The target was an ANTAR domain-containing protein from Eubacteriales.

Target sequence: MSSIVVANSNPEYAKKITAVLRSSGLYVSTVCTTGAQVMDFTSKHYHGGIVVCSVKLRDMAAVNLPRMVGSAYDFLFLVSSQLASMCESLEQATLMLPISRMDLISTVNMFLNLADYTSLTIKKKLASENLDEKQSIKNAKDLLMKRNNFTEPQAHRFIQKKSMDKGKKMAEAALIILNS

Starting minibinder sequence: SRKGLENLSNPKAEELVDEFDEMLGLHYLPDDEIDEEEILREAEERAKGFSEKDRELAIKYVKKFIKKYIEMLRKR

Predicted starting complex, target first:
């Protein structure tokens, strides 16, 4: 079962993020205020998940965390305007503040659904004779670029990596992204 | 250096400004109304230990962020 970690140096901000996720039925496994706490939790929960993270934590610049945490965990950074310059070269998904509740929920759902490819609805759509796989991949890239601030090469690599991780077609990953 | 903060020399004042920018950005989550008077009251309380120059400048930035985020909420 994939874990959801919310990491923010301020517990009140973590509460706001957690409340939005829980209002959509998403269970937040833990709240961290330090990078050390994130590393401790993720090292003990091997199945992986998603870390919804601020750019700074009490003990470190959290943009450094992805290289210190196992590859089973994806990172989503919530980036304020004042700290956007710290994130210009990030390979991870971001959401610029202010964000809509739907963008946060959809992005977290995207990561959870990509980690668990068992949806029968996606498999049925892939079996359809009318599915345009190239267009689905293009639409998913466009969404990732617009919502999550990927460049086109980054969006391509993201979809490719997710499909390779599960031995699935890129179009299958694209449909999961689009329907999250 | 961060855009708009070059006049602040106190790291604690920079931290206050960054925290209020993040807090205001999270106001869309969960779509709460922005209470400008309460936010400014909290910012003034947090700034009590600053020099007069740093306090005035930090409050100026917080007011700028409040206006920015109120305008962004109206467009949504």
């Amino acid at each position: 079962m994939s874990s959801i970690v919310v990491a923010n140096s301020n517990p009140e901000y973590a509460k706001k993020i957690t409340a939005v996720l829980r209002s959509s039925g998403l269970y937040v496994s833990t709240v961290c205020t330090t990078g050390a706490q994130v590393m401790d939790f993720t090292s003990k929960h091997y199945h992986g998940g998603i870390v919804v993270c601020s750019v700074k934590l009490r003990d470190m610049a959290a943009v450094n965390l992805p290289r210190m945490v196992g590859s089973a965990y994806d990172f989503l950074f919530l980036v304020s305007s004042q700290l956007a310059s710290m994130c210009e070269s990030l390979e991870q998904a971001t959401l610029m503040l202010p964000i809509s509740r739907m963008d946060l929920i959809s992005t977290v759902n995207m990561f959870l659904n990509l980690a668990d490819y068992t949806s029968l609805t996606i498999k049925k759509k892939l079996a359809s004779e009318n599915l345009d796989e190239k267009q689905s991949i293009k639409n998913a890239k466009d969404l990732l670029m617009k919502r999550n601030n990927f460049t086109e090469p980054q969006a391509h690599r993201f979809i490719q990596k997710k499909s390779m991780d599960k031995g699935k077609k890129m179009a299958e990953a694209a449909l999961i992204i689009l329907n999250s | 250096s961060r855009k708009g903060l070059e006049n602040l020399s106190n790291p604690k004042a920079e931290e206050l400004v960054d925290e209020f920018d993040e807090m205001l950005g999270l106001h869309y989550l969960p779509d709460d109304e922005i209470d400008e008077e309460e936010i400014l009251r909290e910012a003034e309380e947090r700034a009590k230990g600053f020099s007069e120059k740093d306090r005035e400048l930090a409050i100026k930035y917080v007011k700028k962020f409040i206006k920015k985020y109120i305008e962004m909420l109206r467009k949504r």

All structures and binding effects described here were computed rather than measured, and they may be mistaken.

The predicted binding outcome for p.Asp21Glu/p.Lys68Arg/p.Tyr69Met, compared with the starting design, was a loss. The binder's Asp21 had hydrogen-bonded to target Ser81 and the backbone of Ser81 and Gln82, Lys68 had bonded to Ser81, and Tyr69 had rested on Pro98. The variant could not be placed reliably on the target. A longer acid may have overshot its partners, but any of the three changes could have been responsible.

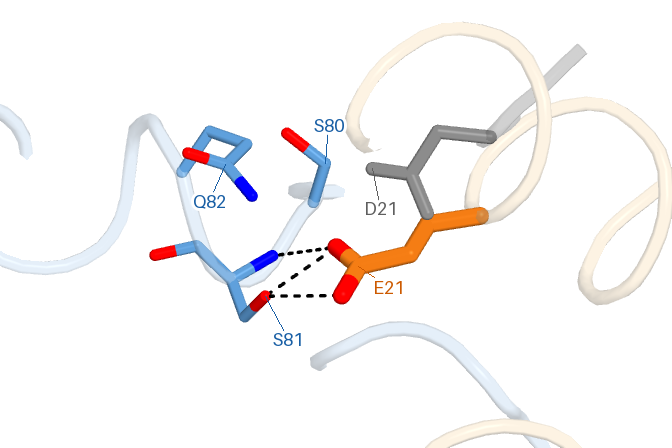
Position 21 in p.Asp21Glu beside Ser80, Ser81 and Gln82, with the old side chain gray, the new one orange and target residues blue. The close-ups each come from a single predicted structure, whose polar contacts are dashed; the text follows the consensus of the predictions, so the two can differ.

The predicted effect of p.Tyr28Met on affinity was beneficial, and this variant became the working design. Methionine, in the binder's first helix, lay against target Pro98 just as tyrosine had, while binder Arg2 lost contact with target Leu83. A flexible, nonpolar chain may have fitted better than a rigid ring, although the contacts alone did not explain the gain.

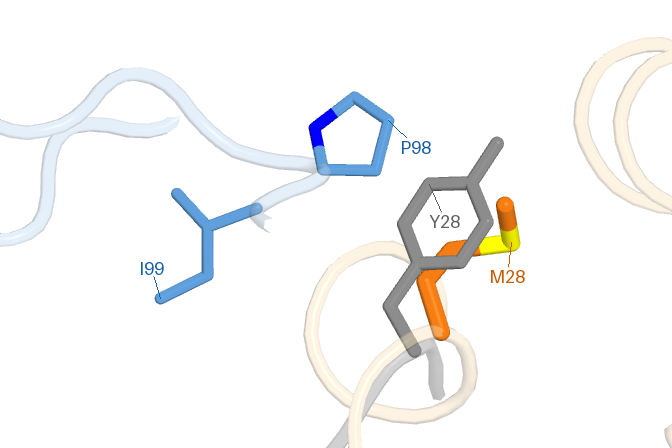
The binder's p.Tyr28Met change beside target Pro98 and Ile99.

With p.Ser1Ala/p.Glu22Ile/p.Pro30Ala, affinity was expected to decrease sharply. Binder Ser1 and Pro30 had only grazed the target, whereas Glu22 had hydrogen-bonded to target Asn8 and packed against Tyr13 and Leu97. No dependable binding arrangement emerged. Isoleucine cannot make that hydrogen bond, so position 22 was the likeliest, though unproven, cause.

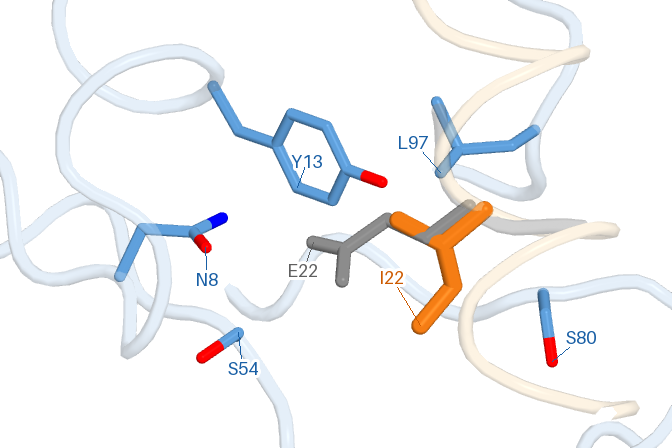
The binder's p.Glu22Ile change among target Asn8, Tyr13, Ser54, Ser80 and Leu97.

Modeling suggested that, upon p.Phe65Gln, the binder lost affinity. Phenylalanine in the binder's third helix had packed against target Gln82, but glutamine merely brushed Ser81. A new hydrogen bond from binder Tyr61 to Gln82 did not compensate, which suggested that position 65 served best as a nonpolar surface for that target side chain.

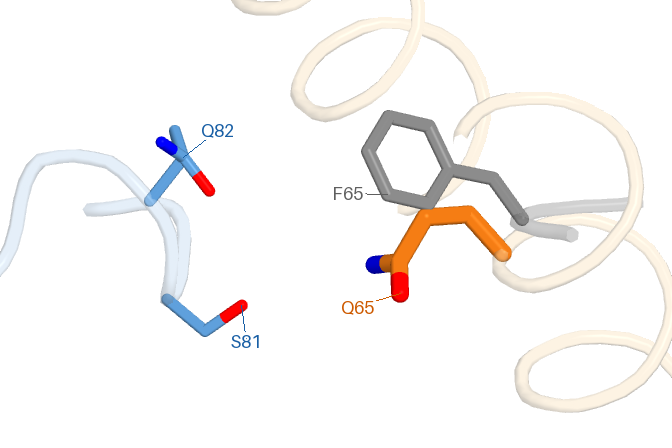
The binder's p.Phe65Gln change near target Ser81 and Gln82.

Against the working design, the computed outcome for p.Arg2Met/p.Phe20Glu/p.Lys68His was a large loss. Binder Arg2 had sat near the like charge of target Lys56, Lys68 had scarcely reached Ser81, and Phe20 had made no lasting target contact. The variant's position on the target was uncertain. Removing a repulsion should have helped, so perhaps a charge in place of Phe20 disturbed the binder's own fold.

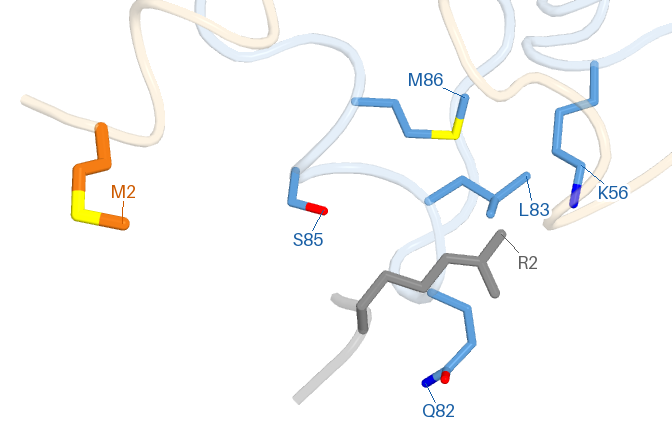
The p.Arg2Met change, overlaid on the earlier design's pose, near target Lys56, Gln82, Leu83, Ser85 and Met86.

The modeled effect of p.Pro30Phe on affinity was highly beneficial, and the change was carried forward. Proline, at the end of the first helix, had hardly touched target Arg101. Phenylalanine instead packed against Tyr13, Lys16 and Ile17 on a target helix. Binder Leu26 gave up its contact with Ile17, while Met28 gained contacts with target Ile99 and Ser100. The ring probably helped by covering a largely nonpolar patch, including the hydrocarbon stem of the lysine.

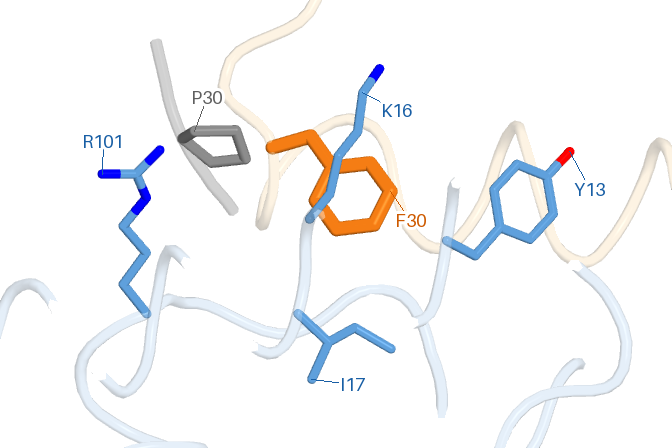
The binder's p.Pro30Phe change with target Tyr13, Lys16, Ile17 and Arg101.

In the case of p.Gly25Gln, affinity was predicted to fall steeply. Glycine in the first helix had lain lightly over target Leu97, Pro98 and Ile99. Glutamine packed against Ser80 and Leu97 and hydrogen-bonded to Ser81, but binder Glu22 lost its packing on target Tyr13, and binder Tyr69 came away from Pro98. The added side chain may have acted as a wedge, making contacts of its own at its neighbors' expense.

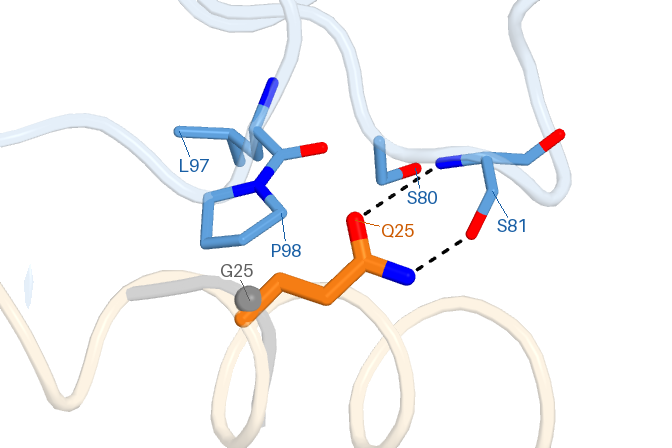
The binder's p.Gly25Gln change among target Ser80, Ser81, Leu97 and Pro98.

Modeling indicated that p.Asn10Asp/p.Phe65Leu/p.Met72Lys gained affinity, so it became the working design. Position 10, in a binder loop, had no stable target contact before or after. Leucine preserved the nonpolar packing on target Gln82, and lysine, like methionine, leaned on Pro98. Binder Asp21 added a hydrogen bond to Ser80 and packed on Ser80 and Ser81, although Asp32 lost its salt bridge to target Lys16. Closer seating of Asp21 may have helped, but no single change could be credited.

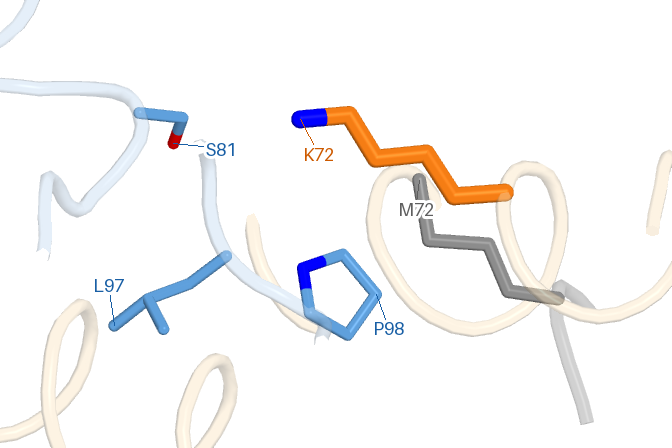
The binder's p.Met72Lys change near target Ser81, Leu97 and Pro98.

The predicted result for p.Glu19Gln/p.Glu22Lys/p.Leu29Ile, relative to the working design, was a heavy loss. Binder Glu19 had no persistent target contact, but Glu22 had bonded to Asn8. Leu29 had nestled among target Val20, Ile99, Arg101 and Leu104, its backbone hydrogen-bonding to Ile99 and Arg101. The variant found no convincing placement. Either the charge reversal at 22 or isoleucine's branching close to the backbone could have spoiled the fit.

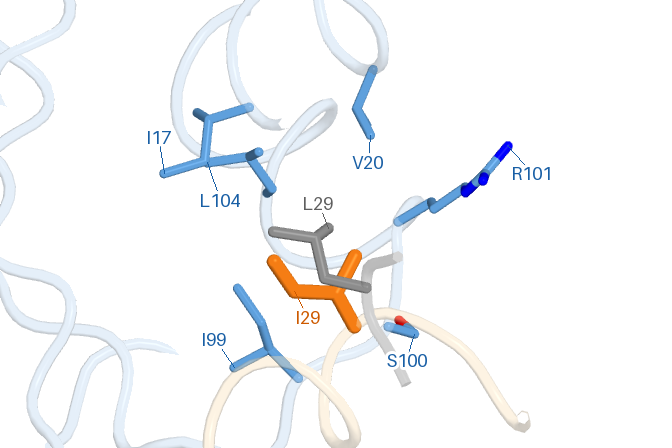
The p.Leu29Ile change, overlaid on the earlier design's pose, with target Ile17, Val20, Ile99, Ser100, Arg101 and Leu104.

For p.Glu22Ser, the expected effect on affinity was detrimental. Serine still touched target Tyr13 but made no hydrogen bond to Asn8, presumably being too short. Binder Asp21 and Tyr69 each lost a bond to Ser81, and Met23 left Tyr13. New bonds from binder Lys68 to Ser81 and from Lys72 to the Leu97 backbone did not make up the difference. Glutamate's reach and polar tip thus seemed to help hold the helix in place.

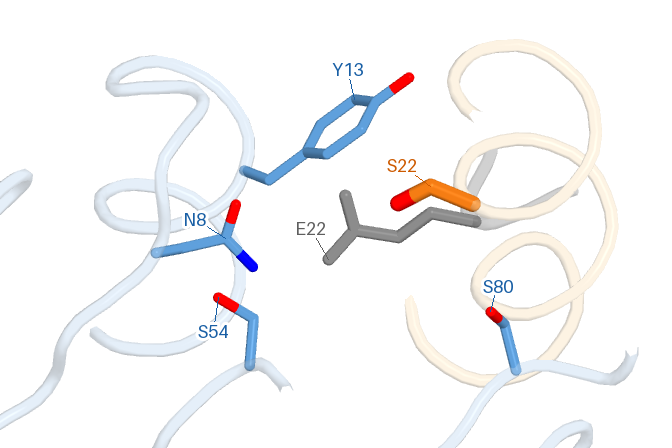
The binder's p.Glu22Ser change with target Asn8, Tyr13, Ser54 and Ser80.

Given p.Asp21Tyr/p.Gly25Asn/p.Leu29Tyr, affinity was expected to drop greatly. All three positions lay along the first helix: Asp21 had bonded to the target's Ser80–Gln82 loop, Gly25 had skimmed Leu97–Ile99, and Leu29 had sat between Val20 and Leu104. No trustworthy complex was obtained. Every replacement was larger, making crowding a plausible explanation, though their separate effects were unknown.

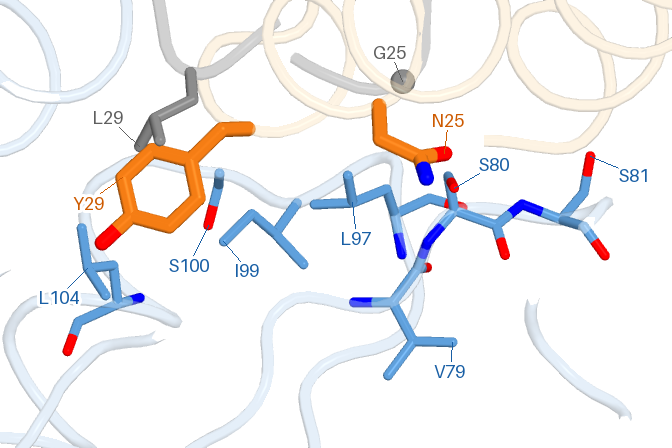
The p.Gly25Asn and p.Leu29Tyr changes, overlaid on the earlier design's pose, with target Val79, Ser80, Ser81, Leu97, Ile99, Ser100 and Leu104.

According to the modeling, p.Glu22Trp/p.Lys68Ser/p.Tyr69Arg lost much affinity. Tryptophan packed against target Tyr13, Ser54, Leu78 and Leu97 but lacked glutamate's bond to Asn8. Ser68 lost lysine's faint contact with Ser81 and Gln82, and Arg69 only grazed Pro98, where tyrosine had packed while bonding to Ser81. The binder shifted, breaking the salt bridge from its Asp18 to target Lys56 and the bond from Asp21 to Ser80. The new packing, including binder Leu5 on Gln82 and Phe30 on Val20, apparently could not replace these polar links.

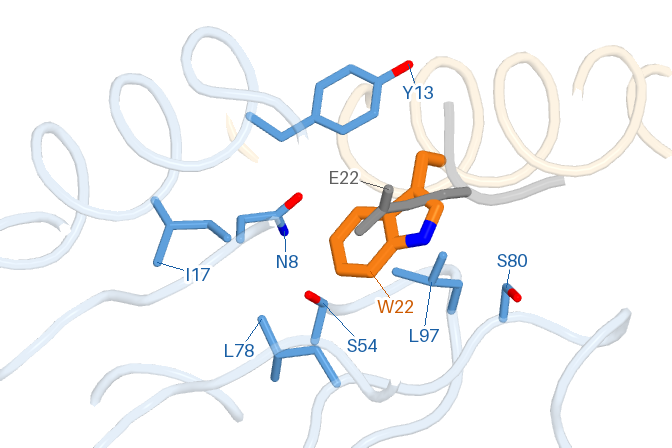
The binder's p.Glu22Trp change among target Asn8, Tyr13, Ile17, Ser54, Leu78, Ser80 and Leu97.

Set against the working design, p.Asp32Glu/p.Lys68Tyr/p.Leu73Met was a predicted gain, and all three changes were kept. In the loop after the first helix, Asp32 had barely reached target Lys16, whereas the longer glutamate formed a salt bridge with it. In the third helix, Tyr68 packed on Ser81, which lysine had only brushed, and Met73 reached Pro98, where leucine had made no consistent contact. Each change firmed up a marginal position, so any or all could have contributed.

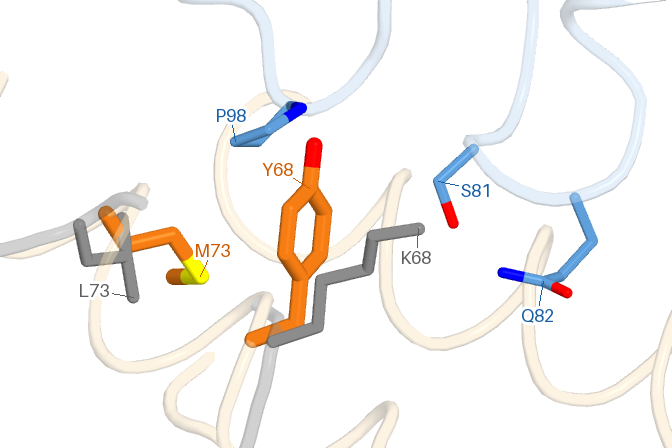
The binder's p.Lys68Tyr and p.Leu73Met changes with target Ser81, Gln82 and Pro98.

The computed effect of p.Phe30Gln on affinity was detrimental. Glutamine kept the contact with target Lys16 but not those with Tyr13 and Ile17. Binder Leu29 picked up Ile17 while losing its backbone bond to Ile99. Binder Ser1 and Arg2 also lost bonds to Gln82, although the Glu19 backbone gained one to Tyr13. The result supported the inference that this patch preferred a broad nonpolar side chain.

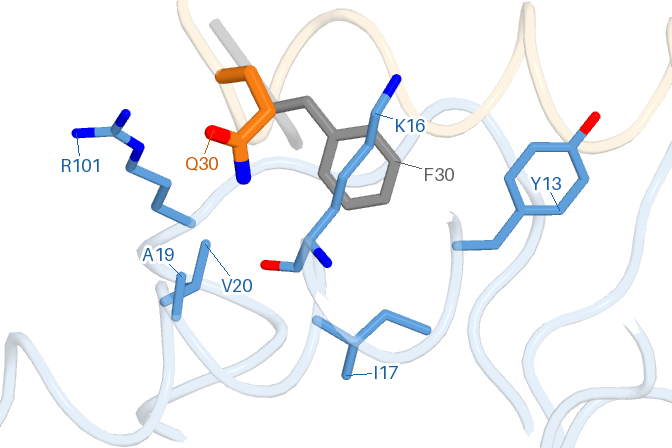
The binder's p.Phe30Gln change with target Tyr13, Lys16, Ile17, Ala19, Val20 and Arg101.

Following p.Lys72Arg, affinity was expected to stay about the same, and lysine was retained. Both side chains packed on target Pro98, which binder Arg76 now touched as well. Position 72 probably contributed through the hydrocarbon stem that lysine and arginine share, with the form of the charged tip mattering little.

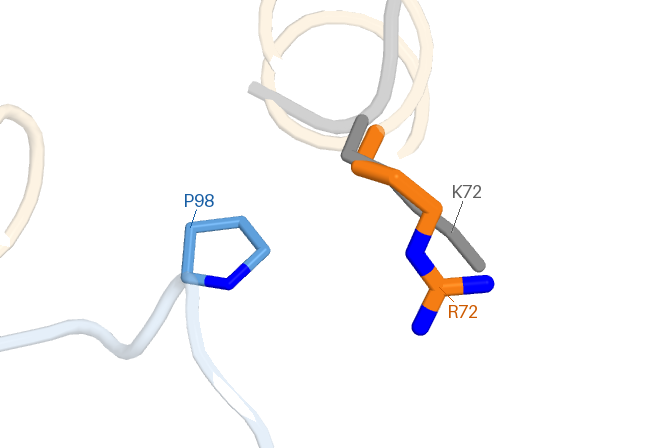
The binder's p.Lys72Arg change beside target Pro98.

Modeling suggested that, with p.Asp18Gln/p.Asp21Asn/p.Tyr61Ile, the binder lost a great deal of affinity. Gln18 packed on target Leu83 in place of the salt bridge to Lys56. Asn21 still bonded to Ser80 and touched Gln82, but lacked aspartate's bonds to Ser81 and the loop backbone. Ile61 lost tyrosine's slight contact with Gln82, and bonds from binder Ser1 and Arg2 to Gln82 and from Tyr69 to Ser81 also disappeared. Neutralizing the acids was the probable cause, since amides cannot form salt bridges and accept hydrogen bonds less well, but neither change was examined alone.

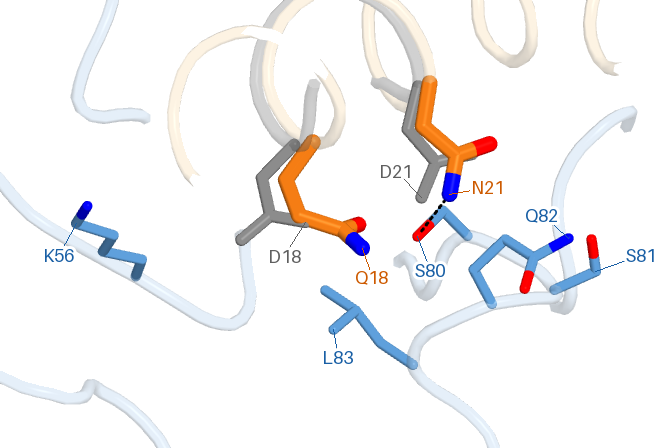
The binder's p.Asp18Gln and p.Asp21Asn changes with target Lys56, Ser80, Ser81, Gln82 and Leu83.

The predicted outcome for p.Met23Val/p.Phe30Glu/p.Glu32Gln, in comparison with the working design, was a loss. Valine, like methionine, packed on target Tyr13. Glu30 took over the salt bridge to Lys16 that Gln32 could not make, but gave up phenylalanine's packing on Tyr13 and Ile17. Binder Leu29 again gained Ile17 and lost its backbone bond to Ile99, and Tyr69 lost a bond to Ser81. The resemblance to p.Phe30Gln pointed to the missing ring, although the other changes may have played a part.

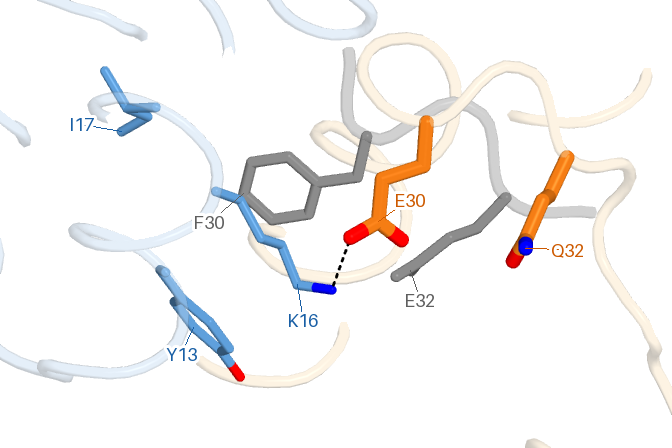
The binder's p.Phe30Glu and p.Glu32Gln changes with target Tyr13, Lys16 and Ile17.

The best design overall was p.Asn10Asp/p.Tyr28Met/p.Pro30Phe/p.Asp32Glu/p.Phe65Leu/p.Lys68Tyr/p.Met72Lys/p.Leu73Met. Its interface was modeled with confidence, and it was predicted to bind far better than the starting design.

Final sequence: SRKGLENLSDPKAEELVDEFDEMLGLHMLFDEEIDEEEILREAEERAKGFSEKDRELAIKYVKKLIKYYIEKMRKR

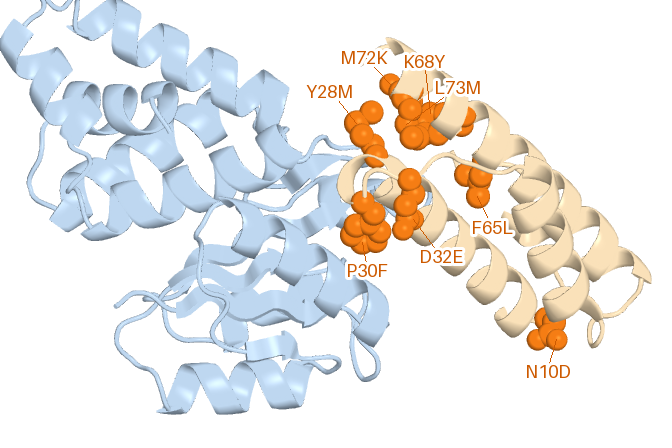
The whole final complex, with the target pale blue, the binder pale orange and side chains that differ from the start shown as orange spheres.

The predictions favored a first helix that combined nonpolar packing with well-placed acids. On the nonpolar side, binder Phe30 covered target Tyr13, Lys16 and Ile17, Leu29 sat among Val20, Ile99, Arg101 and Leu104, and Met28 lay along Ile99 and Ser100, with Met23 and Leu26 against Tyr13. Among the acids, Asp21 bonded to the target's Ser80–Gln82 loop, Glu22 reached Asn8, and Asp18 and the loop residue Glu32 paired with Lys56 and Lys16, respectively. In the third helix, the predictions favored a nonpolar residue at 65 against Gln82, tyrosines at 68 and 69 beside Ser81, and long side chains at 72 and 73 over Pro98.

The changes to avoid, on the clearest computed evidence, were a polar residue at 30 or 65, a shortened side chain at 22, and added bulk in place of Gly25. Replacing Asp18, Asp21, Leu29 or Tyr69 was also disfavored, though only ever in combination with other changes. Throughout, new contacts tended to accompany predicted gains when the polar links to target Asn8, Lys56 and the Ser80–Gln82 loop stayed intact.